# Changing a nanobody against a molybdopterin synthase sulfur carrier

The target is the molybdopterin synthase sulfur carrier subunit from Planctomycetota: MVVQVLLFGPQARLVGSPSLPVEILEDRITAARVLATLAESVPQLAASLPASRLAVNHEFAESHTPIKPGDEVALIGMVSGG

The binder starts as this nanobody: QVQLQESGGGLVQAGGSLRLSCAASGSISSINSMGWYRQAPGKLRELVAAINSRGSAFYADSVKGRFTISRDNAKNTVYLQMNSLKAEDTAVYYCNADVLVSGTLYDYWGQGTQVTVSS

Predicted structure:
């Protein structure tokens, strides 16, 4: 399953795109799994990910929050370094 | 080039309201997202609120329910309505925008506007 993760601010600039496709081979997908996959596959985000949260359908997600097809998934950097 | 211009900051009593505005101008193809960050002395610059091109808004826990971000895409302008202000909201507020210029995504910041909340 491919999850389109929306990006904002400095994280979108670091990647060069307003979104990223994240492929997860598992049947059940959680917010924690999406974050882990981003950390493994997107080195441009590695430094900012510890201070980031996922939002699912406009609400910040907990680690176990399930992600379904059609959900809006966004990565939100909670702190901006100068 | 792209410039962000903030306005609306100032001194206000606790419990009061302010509305911040930030207008983007210059060579703009489109704006992916706009948002507000704030920085108090000795602290990191933290997210307050962000809004994408489709109007999806995200808020820091500390301001949710009190602040409202909105966006006028025709004017390339973002607003922050700040209600029920508290002393801990005192900071310099910075506008941020991700702007597509000729196929390249750039990250722009305003100069900052001071918000001071007195008791």
């Amino acid at each position: 399953m491919v999850v389109q993760v929306l990006l904002f601010g400095p994280q979108a600039r670091l990647v060069g795109s307003p979104s990223l496709p994240v492929e997860i081979l598992e049947d059940r997908i959680t917010a924690a799994r999406v974050l882990a996959t981003l950390a493994e596959s997107v080195p441009q985000l590695a430094a900012s990910l510890p201070a980031s949260r996922l939002a699912v359908n406009h609400e910040f997600a907990e680690s176990h929050t399930p992600i379904k097809p059609g959900d809006e998934v966004a990565l939100i950097g909670m702190v901006s370094g100068g | 080039q792209v410039q962000l211009q903030e306005s609306g900051g100032g001194l206000v009593q606790a419990g009061g309201s302010l509305r911040l505005s930030c207008a983007a101008s210059g060579s703009i193809s489109s704006i992916n997202s706009m948002g507000w960050y704030r920085q108090a002395p000795g602290k990191l610059r933290e997210l307050v609120a962000a809004i994408n091109s489709r109007g999806s808004a995200f808020y820091a826990d500390s301001v949710k329910g009190r602040f409202t971000i909105s966006r006028d895409n025709a004017k390339n302008t973002v607003y922050l309505q700040m209600n029920s202000l508290k002393a801990e909201d005192t900071a310099v507020y910075y506008c941020n925008a991700d702007v597509l210029v000729s196929g390249t995504l750039y990250d722009y910041w305003g100069q900052g506007t001071q918000v001071t909340v007195s008791s």

The site spans the target's F8–R13 and G16–P18 stretches, a patch around A55 and H58, and the M78–G82 tail. The nanobody's CDR loops face the first three, while its framework lies along the tail.

Every structure and outcome here is computed, not measured. Numbering is sequential along each chain, and residues are the binder's unless assigned to the target. Each variant is made from the current lead, initially the starting design.

## 1. Y59H

Y59, in CDR2, grazes target F60. Is predicted binding enhanced by Y59H?

No, it is essentially unaltered, and the lead stays. Histidine grazes the same residue, suggesting a peripheral position.

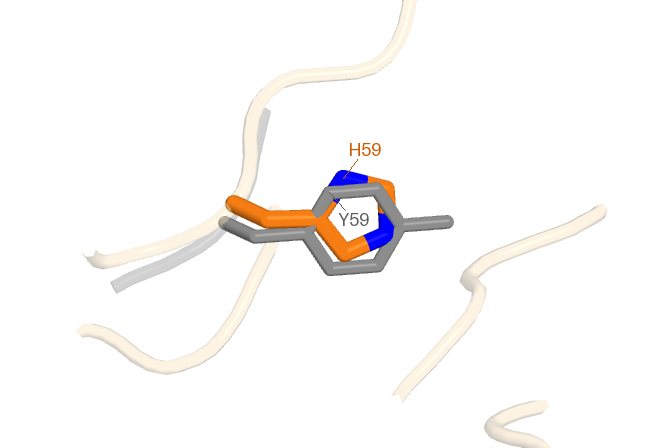
Y59H, with no target residue near enough to draw; close-ups show old side chains gray, new ones orange and target residues blue. Throughout, dashed lines are the polar contacts of just the one model drawn; some don't hold up in repeat predictions, and the text doesn't count them.

## 2. S33L, F58A, L105Y, D107N

S33 meets target F8 and G9, and F58 nestles among target F8, A55, H58, A74 and I76. L105 touches target A12 and S17, and D107 target P10 and R13. How should this variant rank against the current lead?

Far below it in predicted binding, with no reliable placement. Shrinking F58 may leave a hollow, but no change can be blamed individually.

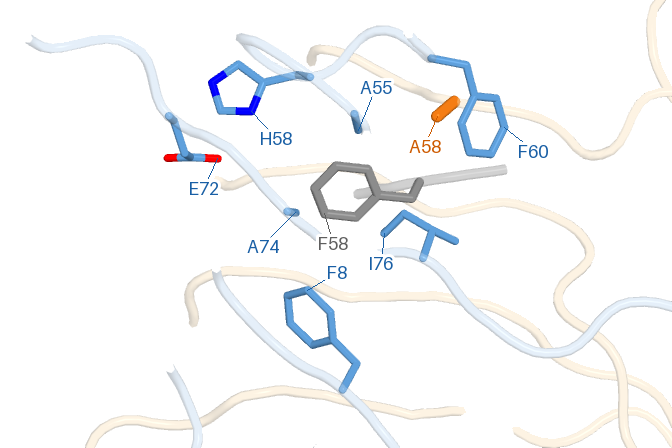
F58A amid target F8, A55, H58 and I76.

## 3. N96G

N96, in CDR3, only brushes target G9 and P10. After N96G, is binding predicted to be more or less avid?

Far less avid, and the model cannot settle the complex. Such light contacts hardly explain this; glycine may loosen the base of CDR3.

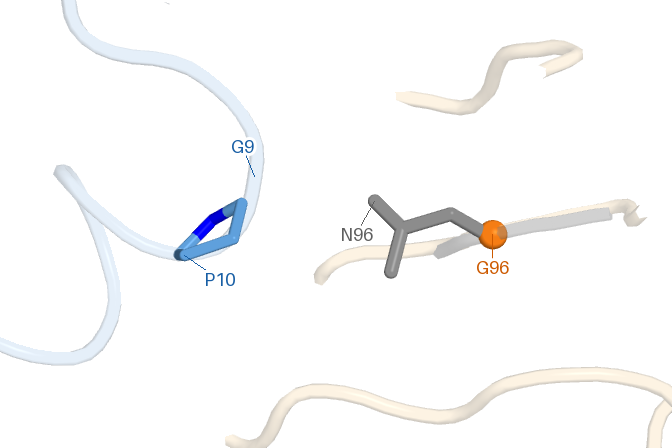
N96G near target G9 and P10.

## 4. S33D, V99T, L100Y, D107E

S33 hydrogen-bonds to the backbone of target G9, D107 rests on target P10 and R13, and V99 and L100 lack steady contacts. How would a version with these changes compare?

Its predicted affinity is much lower, and its position uncertain. A charge at 33, beside target F8, is one possible cause.

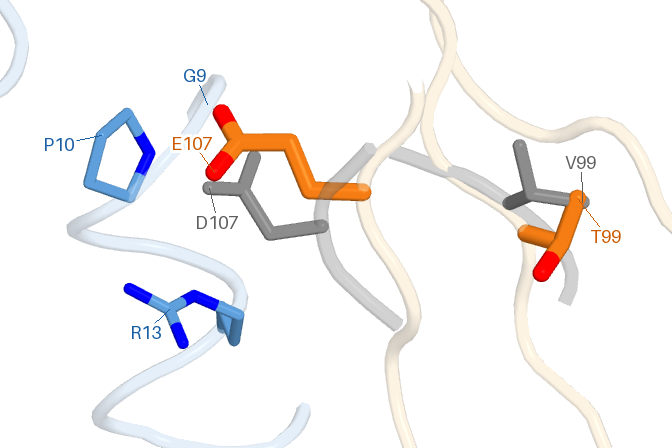
D107E and V99T with target G9, P10 and R13.

## 5. R54F, S56R, A57P, Y106I

R54 forms a salt bridge with target E72, and S56 hydrogen-bonds to target H58 and E72. A57 skims target H58, and Y106 target R13. Would one anticipate this variant binding less well?

Yes, weaker binding is predicted, without a dependable pose. Removing the R54 charge or stiffening CDR2 with proline could contribute.

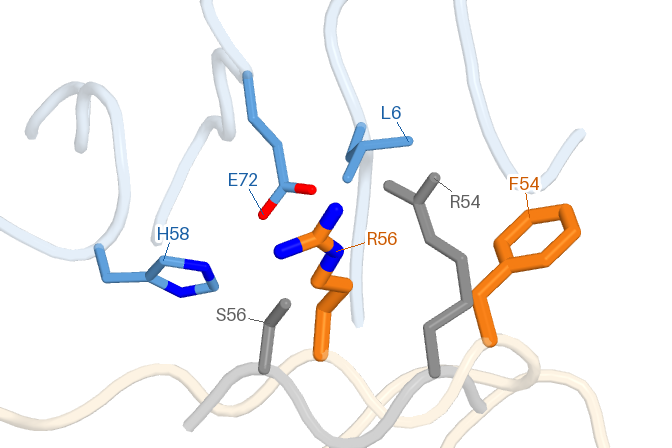
S56R and R54F with target L6, H58 and E72.

## 6. N52R

N52, in CDR2, lies against target F8. Which is predicted to bind more strongly, N52R or the current lead?

Neither, so the lead stays. Arginine reaches target L6 as well as F8, and R45 picks up target G82. Placing a charge by nonpolar residues may offset the extra contact.

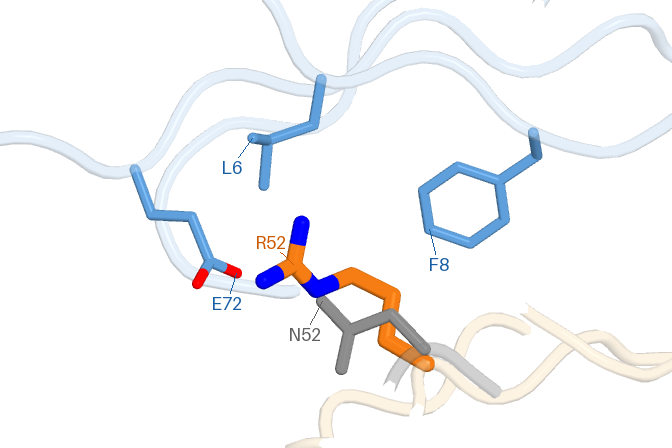
N52R with target L6, F8 and E72.

## 7. L105A

L105, in CDR3, covers target A12 and S17. Is predicted binding enhanced by L105A?

No, it is diminished, and the docking becomes uncertain. Alanine is probably too short to cover this surface.

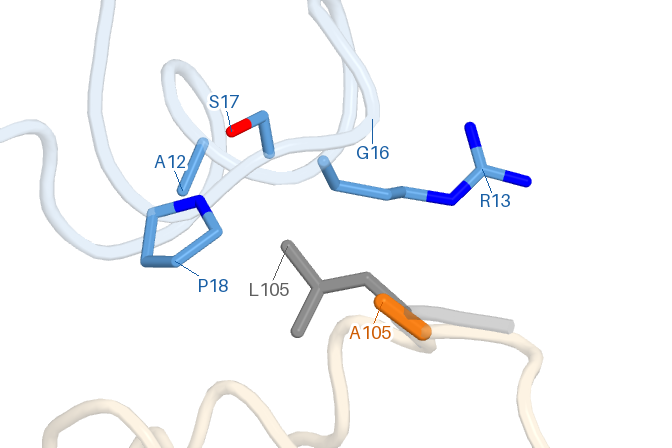
L105A laid onto the earlier design's pose, near target A12, S17 and P18.

## 8. S53R, D107L

S53 has no steady partner, while D107 sits on target P10 and R13. Where should this variant rank?

Above the current lead in predicted binding, so both changes carry forward. R53 grazes target P18, and L107 adds target G9 to the old contacts. Leucine plausibly suits proline and arginine's hydrocarbon stem, though neither change is tested alone.

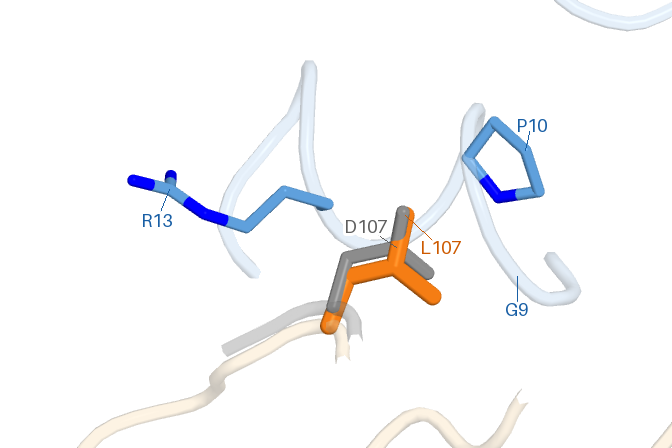
D107L against target G9, P10 and R13.

## 9. F58P

F58 fills the space among target F8, A55, H58, A74 and I76. After F58P, does the modelled binder hold more or less avidly?

Much less avidly, with no trustworthy pose. In this setting, proline apparently cannot replace the broad aromatic ring.

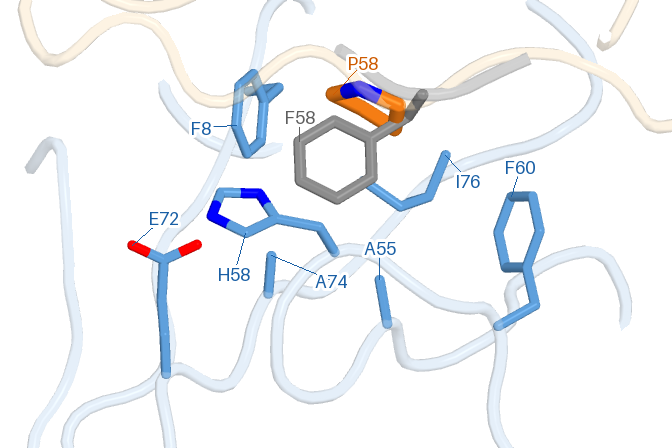
F58P amid target F8, A55, H58 and I76.

## 10. N32D, S33A, R53K, A57L

N32 hydrogen-bonds to the backbone of target L7 and touches target P18. S33 meets target F8, while R53 and A57 brush target P18 and H58, respectively. How would this variant's affinity compare?

It is predicted to be far lower, and no clear arrangement emerges. Aspartate cannot donate a hydrogen bond as asparagine does, which may be part of the cost.

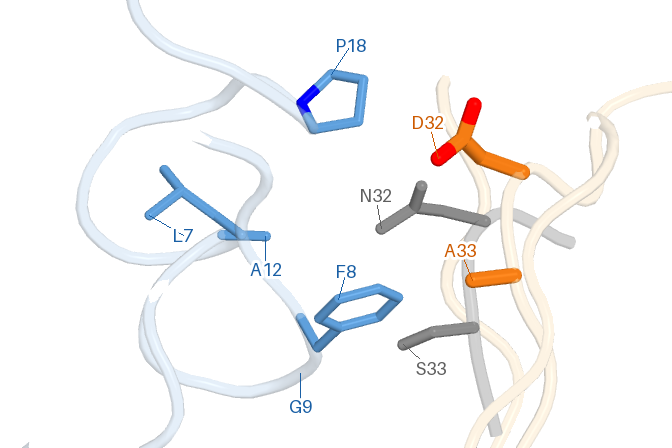
N32D and S33A with target L7, F8, G9 and P18.

## 11. Y59V, D98F

Y59 skims target F60, and D98 sits against target G9, hydrogen-bonding to its backbone. Would one anticipate weaker binding from this pair?

Yes, far weaker in the prediction, with the placement unresolved. D98F is the likelier cause, since phenylalanine adds bulk and cannot make that bond.

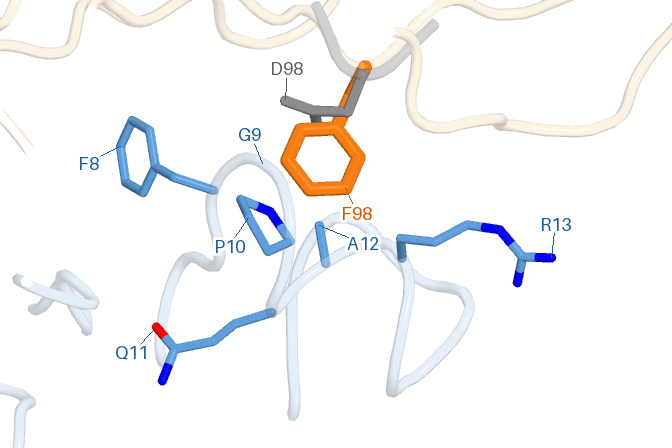
D98F laid onto the earlier design's pose, near target F8, G9 and P10.

## 12. N52I

N52 still rests on target F8. Which is predicted to bind more strongly, N52I or the current lead?

The variant, which becomes the lead. I52 keeps the contact with target F8, which D98 now touches and F58 leaves. An uncharged, nonpolar side chain probably suits that ring better than asparagine or arginine.

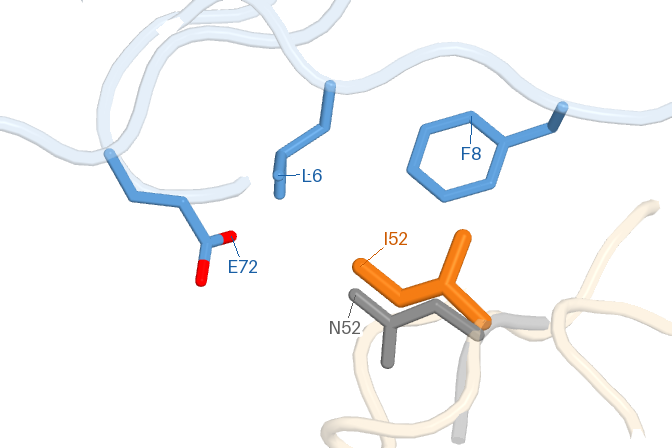
N52I with target L6, F8 and E72.

## 13. F58P, L105Y

F58 now contacts target A55, H58 and I76, and L105 spans target A12, S17 and P18. Is predicted binding enhanced by changing both?

No, it is greatly diminished, and the complex is poorly defined. The loss resembles that with F58P alone, so tyrosine's effect remains unclear.

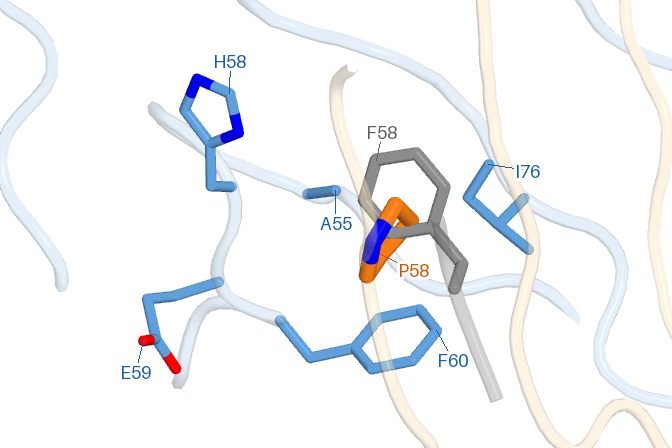
F58P with target A55, H58, E59, F60 and I76.

## 14. N32G, I52T, S56N, L107Y

N32 and S56 hydrogen-bond to target L7 and H58, respectively. I52 touches target F8, and L107 covers target G9, P10 and R13. How should this variant rank?

Far below the current lead in predicted binding, without a credible pose. Making position 52 more polar or 107 bulkier could each hurt.

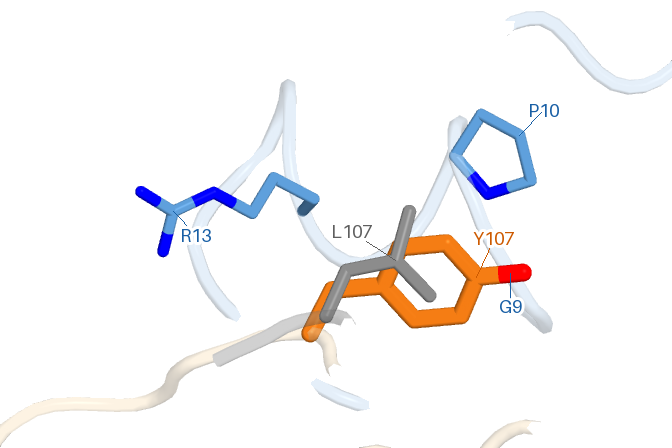
L107Y by target G9, P10 and R13.

## 15. L100Y

L100, in CDR3, now leans on target P18. After L100Y, is predicted binding more or less avid?

Less avid. Tyrosine also touches target P18, but L105 loses it. S56 gains a hydrogen bond to target E72 while packing less against target H58. The larger ring may disturb this lead's neighboring contacts.

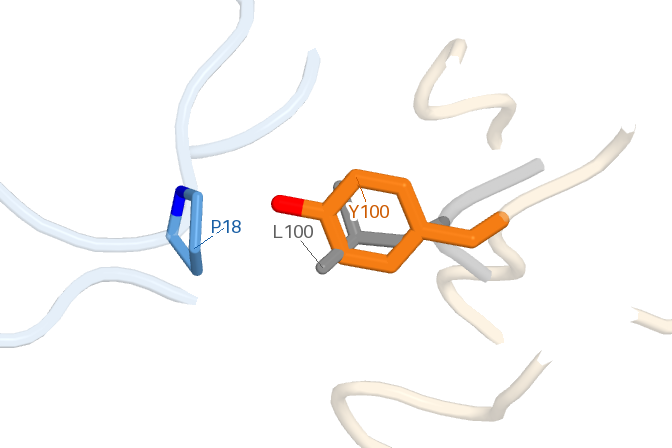
L100Y beside target P18.

## 16. N32I, R53K, S56K, Y106F

N32 bonds to target L7 and S56 to target H58, while R53 grazes target P18 and Y106 target R13. How would this version's affinity compare?

It is predicted to be lower. I32 meets target P18 and K56 forms a salt bridge with target E72, but K53 and F106 lack steady contacts. Y37 shifts toward target G9, P10 and V79, L44 leaves target V79, and R45 loses its backbone bond to target S80. That weakened hold on the tail may outweigh the gains.

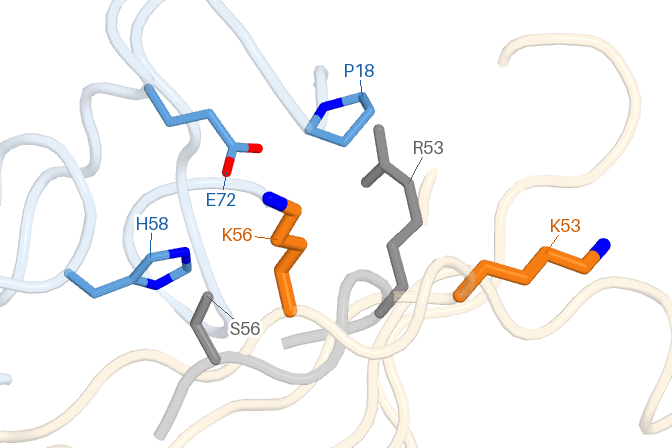
S56K and R53K with target P18, H58 and E72.

## 17. N32L, F58P, Y59L, L105Y

N32 bonds to target L7, F58 contacts target A55, H58 and I76, Y59 brushes target F60, and L105 spans target A12, S17 and P18. Would one anticipate this variant binding less well?

No; better binding is predicted, and it becomes the lead. L32 rests on target P18, P58 lies along target A55 and H58–F60, and L59 still brushes target F60. Y105 covers target A12, R13, G16 and P18 and hydrogen-bonds to the backbone of target R13.

L47 takes over target F8 as S33 leaves it, Y37 moves from target S80 to P10, R53 reaches target L6, and S56 loses its bond to target H58. Only N32L and Y59L separate this from variant 13, so one or both presumably allow a shifted fit that accommodates proline.

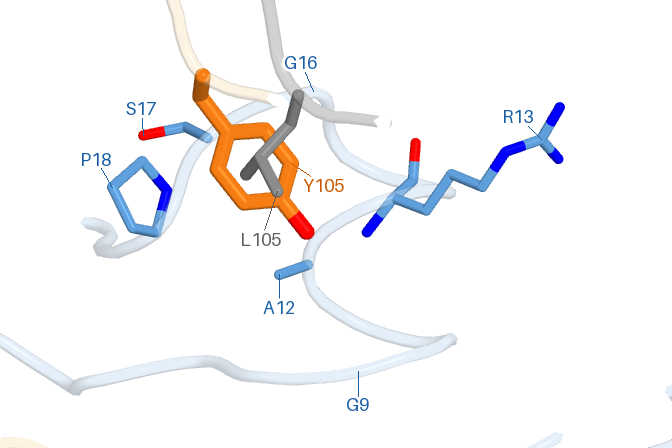
L105Y against target A12, R13, G16 and P18.

## 18. L100Y, S102G

Neither L100 nor S102 now touches the target steadily. Which is predicted to bind more strongly, this variant or the current lead?

They look equivalent, and the lead stays. Y100 merely skims target P18 and G102 has no steady partner, suggesting both are peripheral here.

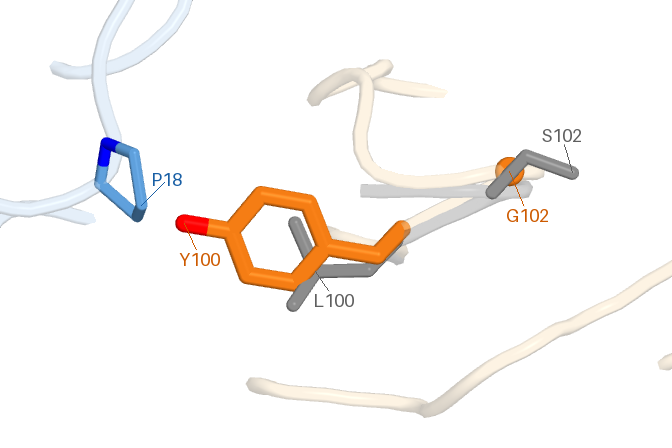
L100Y and S102G near target P18.

## 19. L100Y

L100 remains without a steady contact. Is predicted binding enhanced by L100Y alone?

No, it is essentially unaltered, although Y100 settles on target P18. The same change hurts in variant 15, so its effect seems to depend on the surrounding residues.

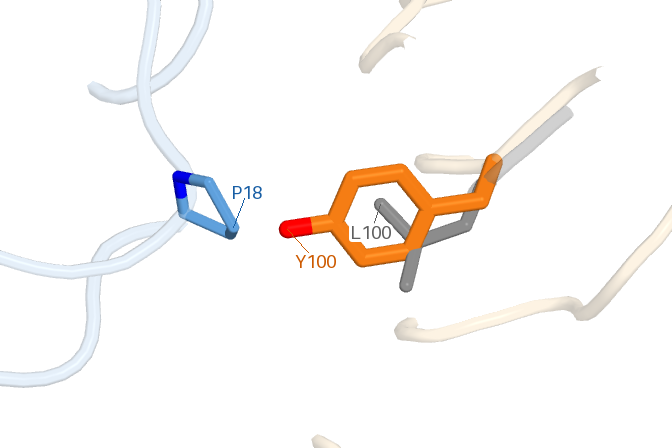
L100Y against target P18.

## What this target wants

The best design is variant 17, carrying N32L, N52I, S53R, F58P, Y59L, L105Y and D107L: QVQLQESGGGLVQAGGSLRLSCAASGSISSILSMGWYRQAPGKLRELVAAIIRRGSAPLADSVKGRFTISRDNAKNTVYLQMNSLKAEDTAVYYCNADVLVSGTYYLYWGQGTQVTVSS

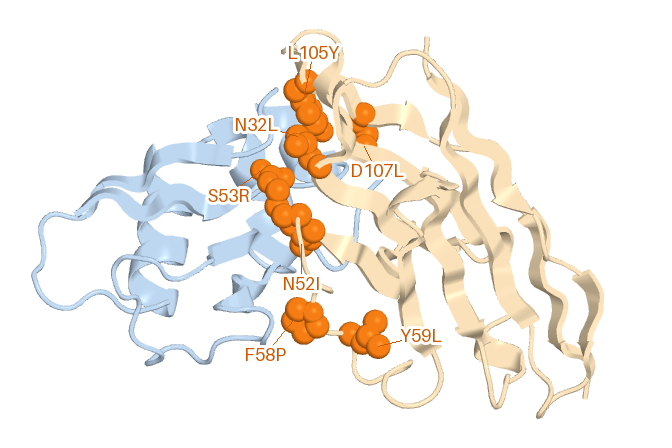
The final complex, with the target pale blue, the binder pale orange and side chains that differ from the start as orange spheres.

It is predicted to bind far better than the start, with moderate confidence in its interface.

The predictions favor nonpolar cover for the target's exposed hydrophobic residues. I52, helped by L47 and A50, covers target F8, and also reaches target L6 alongside R53. L32 meets target P18, L107 lies on target G9 and R13, and Y37 and W109 flank target P10. Only at 52 is the gain traced to a single change.

They also favor a large side chain at 105, with tyrosine adding a backbone hydrogen bond. D98's bond to target G9 is worth keeping, as are the backbone bonds from R45 and L47 to target S80 and M78. Position 58 suits phenylalanine in the earlier leads, and proline only alongside the other changes of variant 17.

The predictions argue against glycine at 96, alanine at 105 and F58P on its own. Changes at 33, 56 and 98 appear only in losing combinations, so they warrant caution. Extra contacts alone, as with R52 or Y100, bring no predicted gain.